Designing a minibinder against a bacterial MerR family transcriptional regulator

The target is a bacterial DNA-binding transcriptional regulator of the MerR family.

Target sequence: MDRLSVSMGSMEAGEGGRPDGHGCEPRLAIGELAGEFGLTHRTIRHYEDEGLLSPERIGSARVYGHRDRARLALICRGKRLGFSLAEIKDFLNLYDTDDAQIEQMRYMRTIARRRISALEQQLADVKQTLAELCTIDTQISEHLRRNGITETQDMEEKHS

Starting binder sequence: DDFDFDDLSDVDLDIFRYLRPKLDRDARRLAEEKDADEIEDEDLFEFDFLFFLFLDDPDKRAFFRRLFIRYLFRLIRRR

In silico complex, binder last:
Amino acid sequence: MDRLSVSMGSMEAGEGGRPDGHGCEPRLAIGELAGEFGLTHRTIRHYEDEGLLSPERIGSARVYGHRDRARLALICRGKRLGFSLAEIKDFLNLYDTDDAQIEQMRYMRTIARRRISALEQQLADVKQTLAELCTIDTQISEHLRRNGITETQDMEEKHS
Amino acid sequence: DDFDFDDLSDVDLDIFRYLRPKLDRDARRLAEEKDADEIEDEDLFEFDFLFFLFLDDPDKRAFFRRLFIRYLFRLIRRR
Repeated sequence: MDRLSVSMGSMEAGEGGRPDGHGCEPRLAIGELAGEFGLTHRTIRHYEDEGLLSPERIGSARVYGHRDRARLALICRGKRLGFSLAEIKDFLNLYDTDDAQIEQMRYMRTIARRRISALEQQLADVKQTLAELCTIDTQISEHLRRNGITETQDMEEKHS
Repeated sequence: DDFDFDDLSDVDLDIFRYLRPKLDRDARRLAEEKDADEIEDEDLFEFDFLFFLFLDDPDKRAFFRRLFIRYLFRLIRRR
């Protein structure tokens, strides 16, 4: 087996001489897919309606394959980074476009800059909230101390 | 020491299958344009962004990058 000399396909082969069906050819019902990513059926159906997922029909059932699982992973990752569903959809559409490499990079920079600005504002807001809570904690701790209660005594009473 | 295929989840393998057609096309285009000693970090920025967007684990991103670079240099040698 010449894994290093052939192609990027060596990741798929599993070197057992067998197709990667168990790990690389999923046939998932909507409930299995939703459970794997911690999503609702409604959310999966919404992504299908938006064209982000394209399950096969096998009999009367929708069957989600490897492409759908990869795209759902990107959607979830992108949402954790704070990108909108529309931005993720636009990236996926641009991802498939040949000869658009510079345009892809420009778009990625645009949405990244928007997200950076939003994160900077959120960080400022969180820092302010933290400072206010730290002030409150100090005031409460001082009050308790003046009344003969220390942080150690308070913790011991709670673990009684 | 080597991160390898056994460290990948089924989702990671699906991500690779999804990315592979674009990575292959772009690697072939790059191999037509440059020799091995002409490959710079700037040539790889697009792929690093793709790996960042699809994979949240730095070790997985590094593994995909190594596979891509090995494939690219292989294409260059075969010219």

All structures here are computed, and every effect on binding is a prediction drawn from them rather than a measurement.

1. The first variant is L23N, in helix 1 of the binder, where L23 rests against the target's M8. Applied to the starting design, our first baseline, it is predicted to disfavor binding strongly. The variant has no reliable placement on the target. A polar amide is probably a poor substitute for leucine beside a methionine, and the baseline stands.

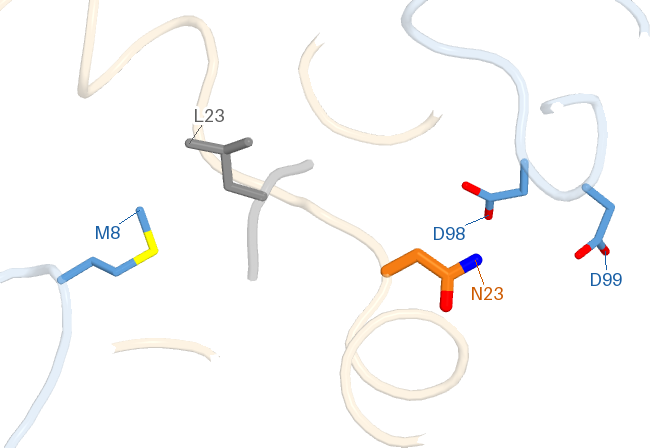
L23N overlaid on the earlier design's pose near target M8, D98 and D99, with the old side chain gray, the new one orange and target residues blue. Only one of the repeated predictions is pictured each time, with dashes for its possible hydrogen bonds; only those that persist from model to model count as bonds in the text.

2. Next is F54L in helix 2, where the phenylalanine contacts target L74. Relative to the baseline, it is likely detrimental to binding. The leucine still reaches L74 and makes a backbone hydrogen bond to target R77, but the binder moves and its R17 loses a hydrogen bond to target H66. The smaller side chain may fill this hydrophobic site less well, so F54 stays.

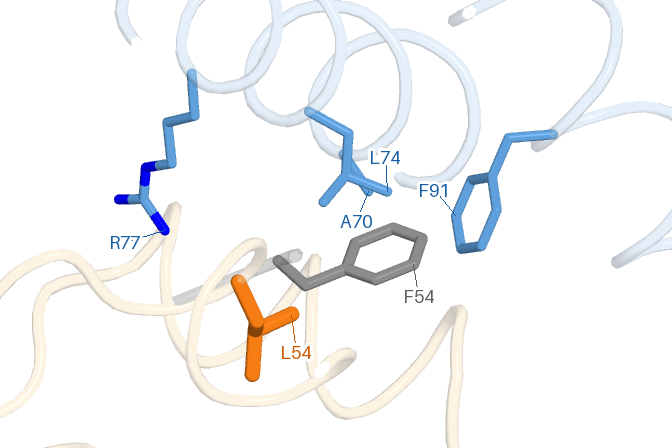
F54L with target A70, L74, R77 and F91.

3. V11L lengthens a helix 1 side chain that lies against target F37 and R69. The predicted verdict is an improved binder. Leucine keeps both partners while the binder settles differently, gaining hydrogen bonds from its K22 to the target's Y95 backbone and from its D26 to target Q101, and giving up the one to H66. The extra reach plausibly suits the aromatic ring and the arginine's aliphatic stem. V11L joins the baseline.

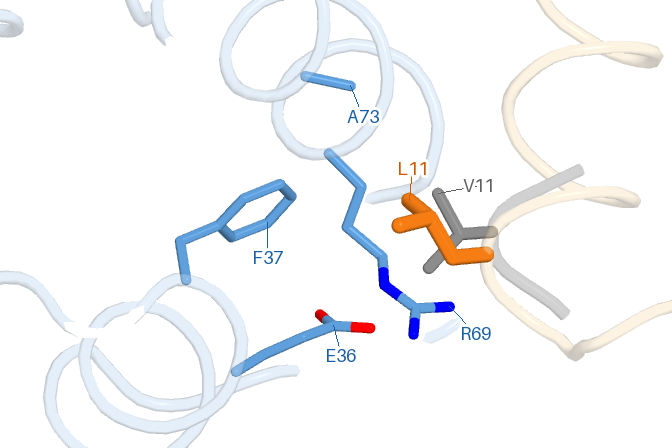
V11L with target E36, F37, R69 and A73.

4. L55S sits in the loop after helix 2, where the leucine only grazes target R77. Here the predicted verdict on binding is strongly unfavorable. Serine grazes R77 too, so the local contact explains little. The binder shifts, however, losing hydrogen bonds from its Y18 and D26 to target Y95 and Q101. I suspect the larger hydrophobe supports the binder's own structure. The baseline is unchanged.

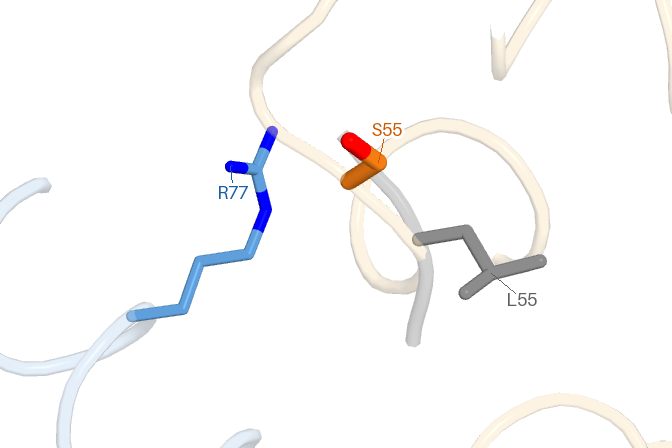
L55S with target R77.

5. This variant pairs L55F, at that same loop position beside target R77, with L67F in helix 3, where the leucine touches target M8. The computed effect on binding, judged against the baseline, is an improvement. F55 remains marginal to the interface, F67 spans target L4 and M8, and the repositioned binder brings F54 against target Y95. Broader hydrophobic coverage is a reasonable explanation, though neither replacement can be credited alone. Both are carried forward.

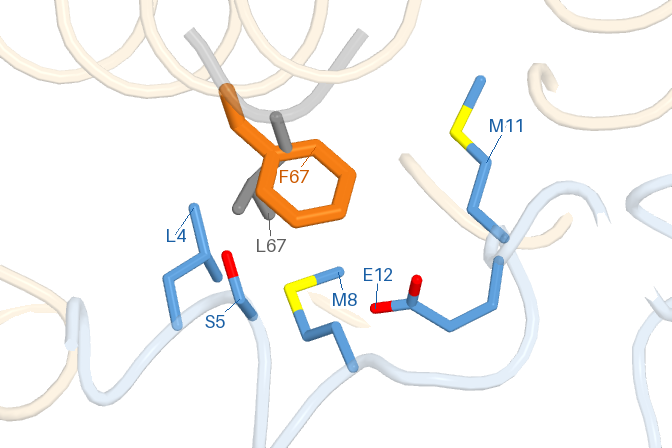
L67F with target L4, S5, M8, M11 and E12.

6. R28K in helix 1 and R70K in helix 3 replace arginines that have no persistent target contact in the baseline. Together they are predicted to be binding-neutral. K28 hydrogen-bonds to the backbone of target G14, K70 stays free, and binder D10 finds a salt bridge with target R3. These swaps preserve charge, and the added polar contacts may be too exposed to contribute much. Neither is kept.

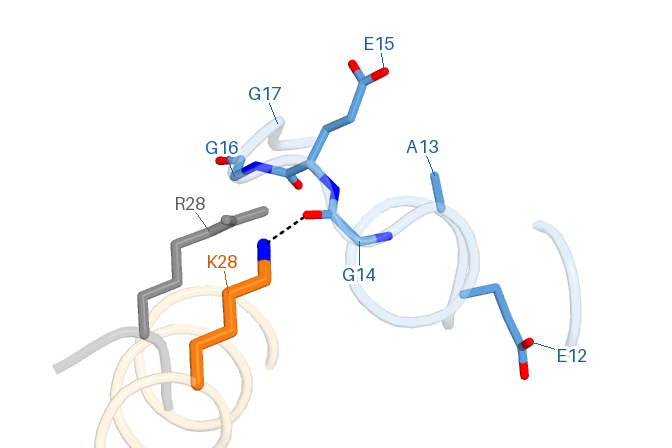
R28K with target residues E12 through G17.

7. F45L and L53N both alter helix 2. F45 lies against target M105, while L53 touches target F91 and makes a backbone hydrogen bond to target R77. The pair is likely neutral for binding relative to the baseline. L45 just brushes M105, and N53 retains F91 but loses the hydrogen bond. A new contact between binder F54 and target A70 may compensate, but the tolerance is not well explained. The baseline stays.

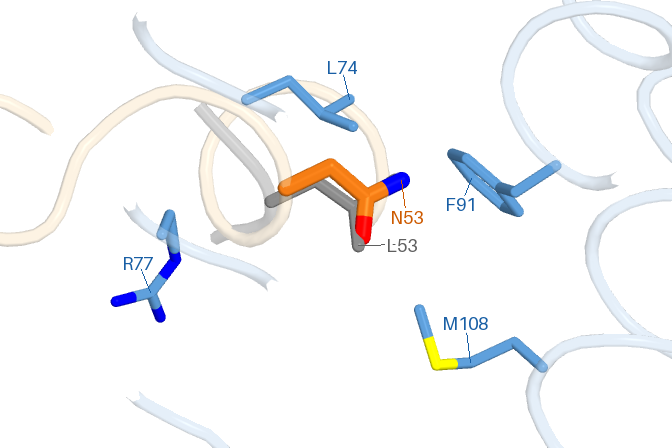
L53N with target L74, R77, F91 and M108.

8. L75Y changes a helix 3 residue with no lasting contact to the target. The prediction is an equivalent binder. Tyrosine finds no stable partner either, although binder Y71 gains a hydrogen bond to the backbone of target M11. A ring that stays outside the interface presumably has little to add, and it is not adopted.

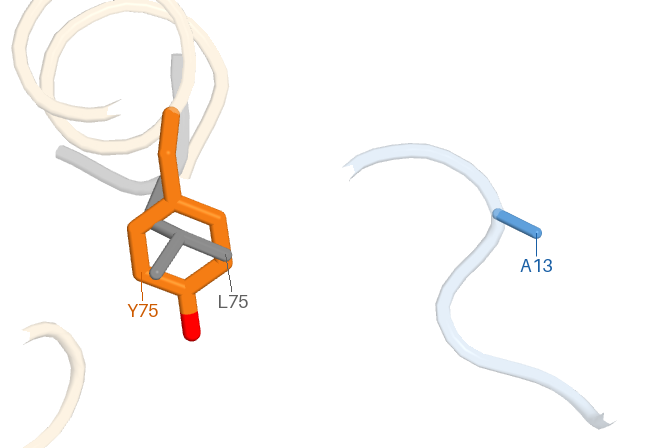
L75Y with target A13.

9. R17F replaces a helix 1 arginine that forms a salt bridge with target E25 and leans on target H66. For this variant the modelled verdict is unfavorable. The ring keeps H66 and touches the target's G17, R18 and P19, but cannot pair with the glutamate. Contact with that glycine-rich, probably mobile loop seems a poor exchange for the charge pair. The binder keeps R17.

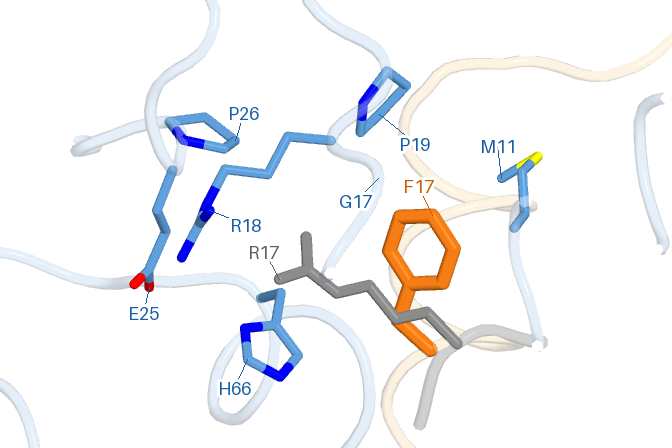
R17F with target M11, G17, R18, P19, E25, P26 and H66.

10. E46P and L50P put prolines in helix 2, at positions touching target M105 and Y95, respectively. Their predicted effect on binding is neutral. P46 makes a backbone hydrogen bond to target Q101, which P50 only skims. Binder Y18 loses its hydrogen bonds to target R71 and Y95, and binder F54 parts from Y95. Given these losses and proline's tendency to disrupt helices, the contacts do not explain the result. Neither replacement is retained.

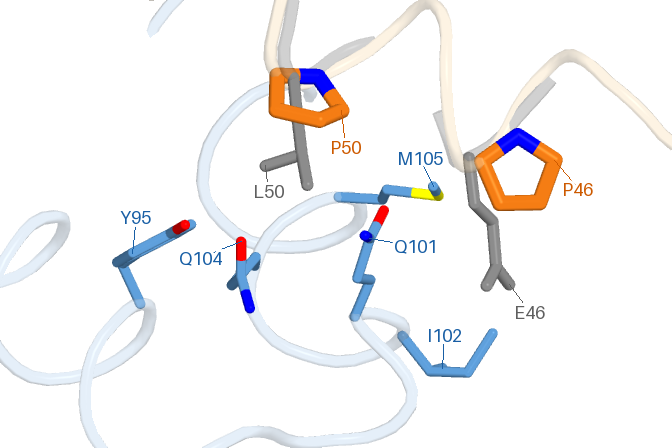
E46P and L50P with target Y95, Q101, I102, Q104 and M105.

11. F63D and L75A are both in helix 3, where F63 contacts target L4 and L75 has no regular partner. Applied to the baseline, they are expected to disfavor binding. D63 disengages, A75 has only glancing contact with L4, and the binder moves, separating its F16 from target M8. Replacing a ring with a charge at a hydrophobic patch is the likelier cause, although this pair cannot establish that. Both are dropped.

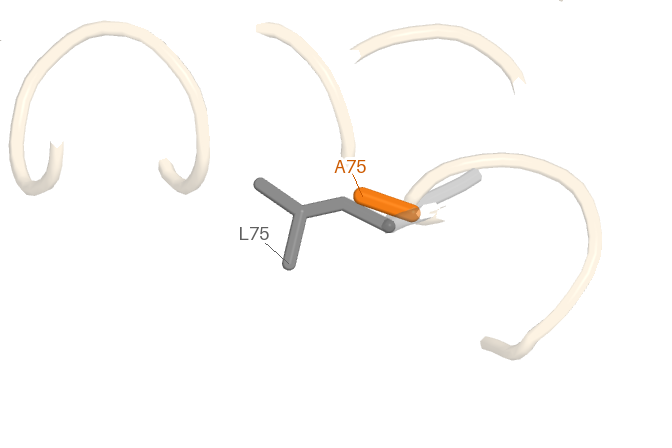
L75A, with the old binder overlaid on the new pose and no target residue near enough to draw.

12. L50Y returns to the helix 2 leucine that rests on target Y95. Relative to the baseline, it is likely beneficial for binding. Tyrosine keeps Y95, extends to target Q101 and Q104, and hydrogen-bonds to Q104, while binder E46 loses touch with target M105. A ring tipped with a hydroxyl seems well matched to this boundary between aromatic and amide side chains. L50Y enters the baseline.

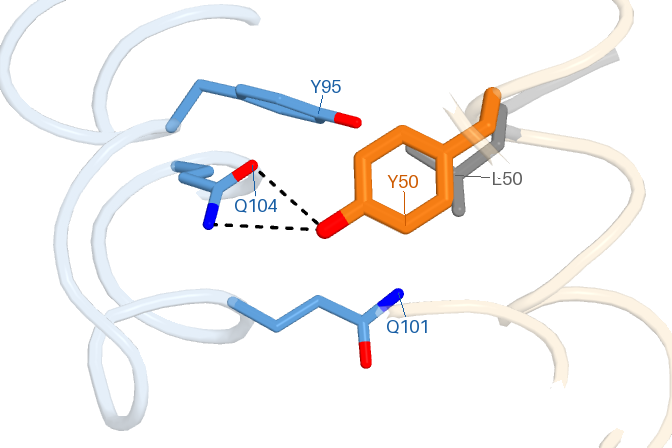
L50Y with target Y95, Q101 and Q104.

13. F55M revisits the loop residue that lies just within reach of target R77. The computed verdict is an impaired binder. Methionine is equally peripheral, but binder E46 and L53 lose their backbone hydrogen bonds to target Q101 and R77. As with serine, the effect looks indirect: a bulky, less flexible hydrophobe may hold the end of helix 2 in place better. F55 remains.

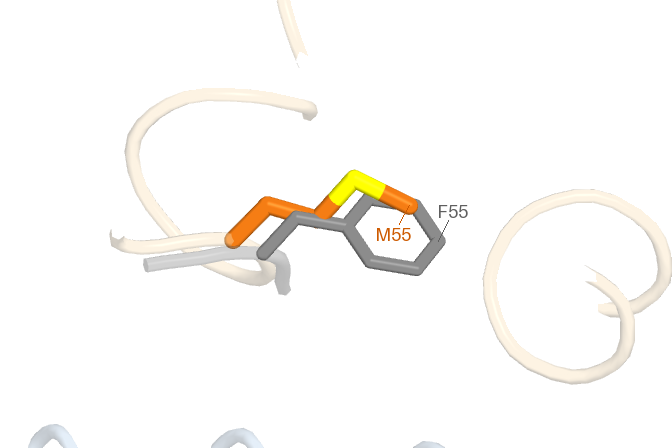
F55M, with no target residue near enough to draw.

14. F63E alters the helix 3 ring that now covers target L4 and M8. The predicted verdict on binding is strongly unfavorable. Glutamate makes no sustained contact, and the displaced binder loses both the salt bridge from its R17 to target E25 and the contact of its L53 with target M108. This single replacement supports the inference from F63D that the patch suits a hydrophobe and not an acid. F63 is retained.

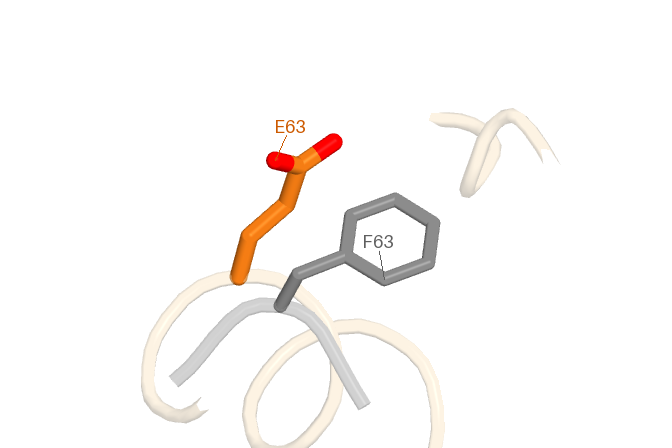
F63E, with the old binder overlaid on the new pose and no target residue near enough to draw.

15. L23D in helix 1 comes with Y71M in helix 3. L23 now only brushes target M11, whereas Y71 lies against target M11 and E12 and hydrogen-bonds to the M11 backbone. The modelled effect on binding is a large reduction. No dependable arrangement of the complex emerges. Methionine lacks the tyrosine's hydroxyl, but the earlier L23N result suggests that a polar residue at 23 could be enough, perhaps by disturbing the binder's core. Neither replacement is kept.

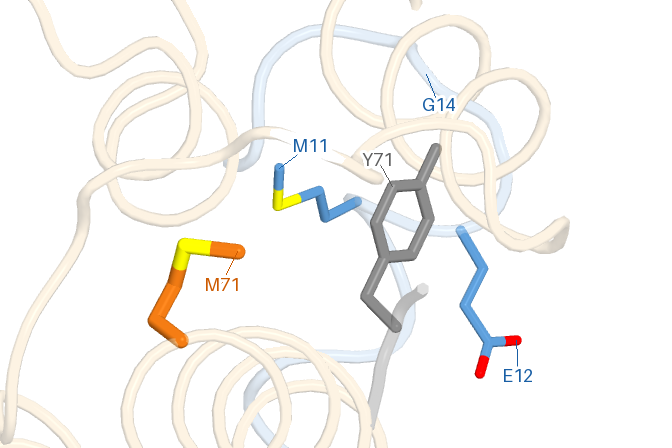
Y71M overlaid on the earlier design's pose near target M11, E12 and G14.

16. E46V replaces a helix 2 glutamate whose link to target Q101 is a backbone hydrogen bond. Applied to the baseline, it is predicted to be binding-neutral. Valine preserves that bond and adds some contact with Q101. Together with the proline variant, this suggests that the side chain at 46 matters little. The baseline is unchanged.

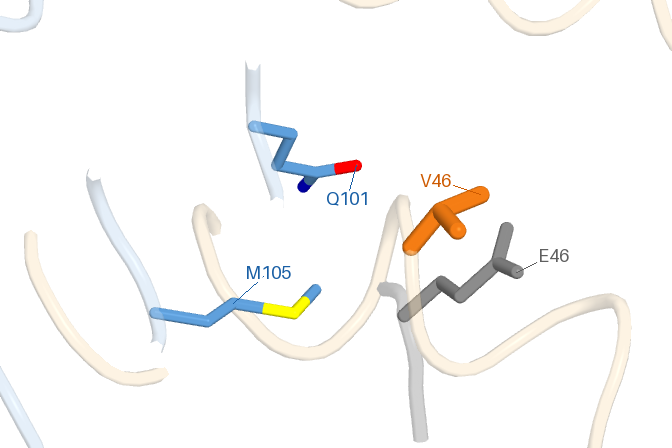
E46V with target Q101 and M105.

The best design is the one reached in variant 12, carrying V11L, L50Y, L55F and L67F. It is predicted to bind far better than the start, with a confidently modelled interface.

Final binder sequence: DDFDFDDLSDLDLDIFRYLRPKLDRDARRLAEEKDADEIEDEDLFEFDFYFFLFFDDPDKRAFFRRFFIRYLFRLIRRR

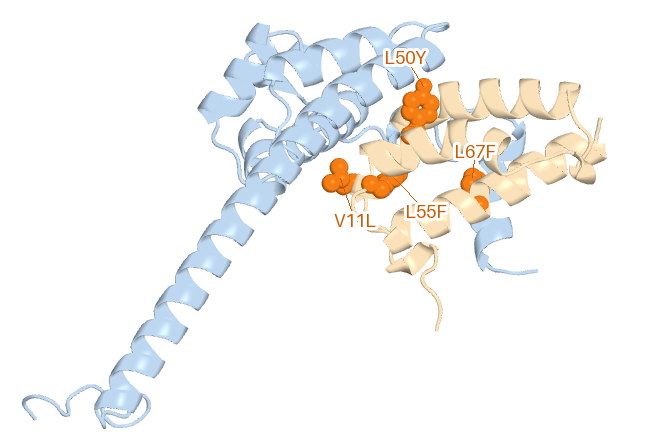
The final complex, with the target pale blue, the binder pale orange and side chains that differ from the start as orange spheres.

For this target, the predictions favor hydrophobic contact from all three binder helices, with a few well-placed polar groups. In helix 1 they favor leucine at 11 against target F37 and R69, and arginine at 17 to pair with target E25. Binder Y18 sits among target R67, A70, R71 and Y95, and binder D14 pairs with target R69, though neither was varied.

In helix 2, the preference is for tyrosine at 50, bridging target Y95 and Q104, and phenylalanine at 54 against target L74 and Y95. The untested F49 covers target F91, M105 and M108. In helix 3, aromatic residues at 63, 67 and 71 cover the target's L4, M8 and M11, with the clearest evidence for 63. Leucine at 23 and phenylalanine at 55 are also favored despite little direct contact.

The changes predicted to weaken binding, and so to avoid, are polar residues at binder position 23, acids at 63, serine or methionine at 55, leucine at 54, and trading the charge at 17 for a ring. The replacements tried in variants 6, 7, 8, 10 and 16 suggest some latitude at 28, 45, 46, 53, 70 and 75, but offer no predicted gain.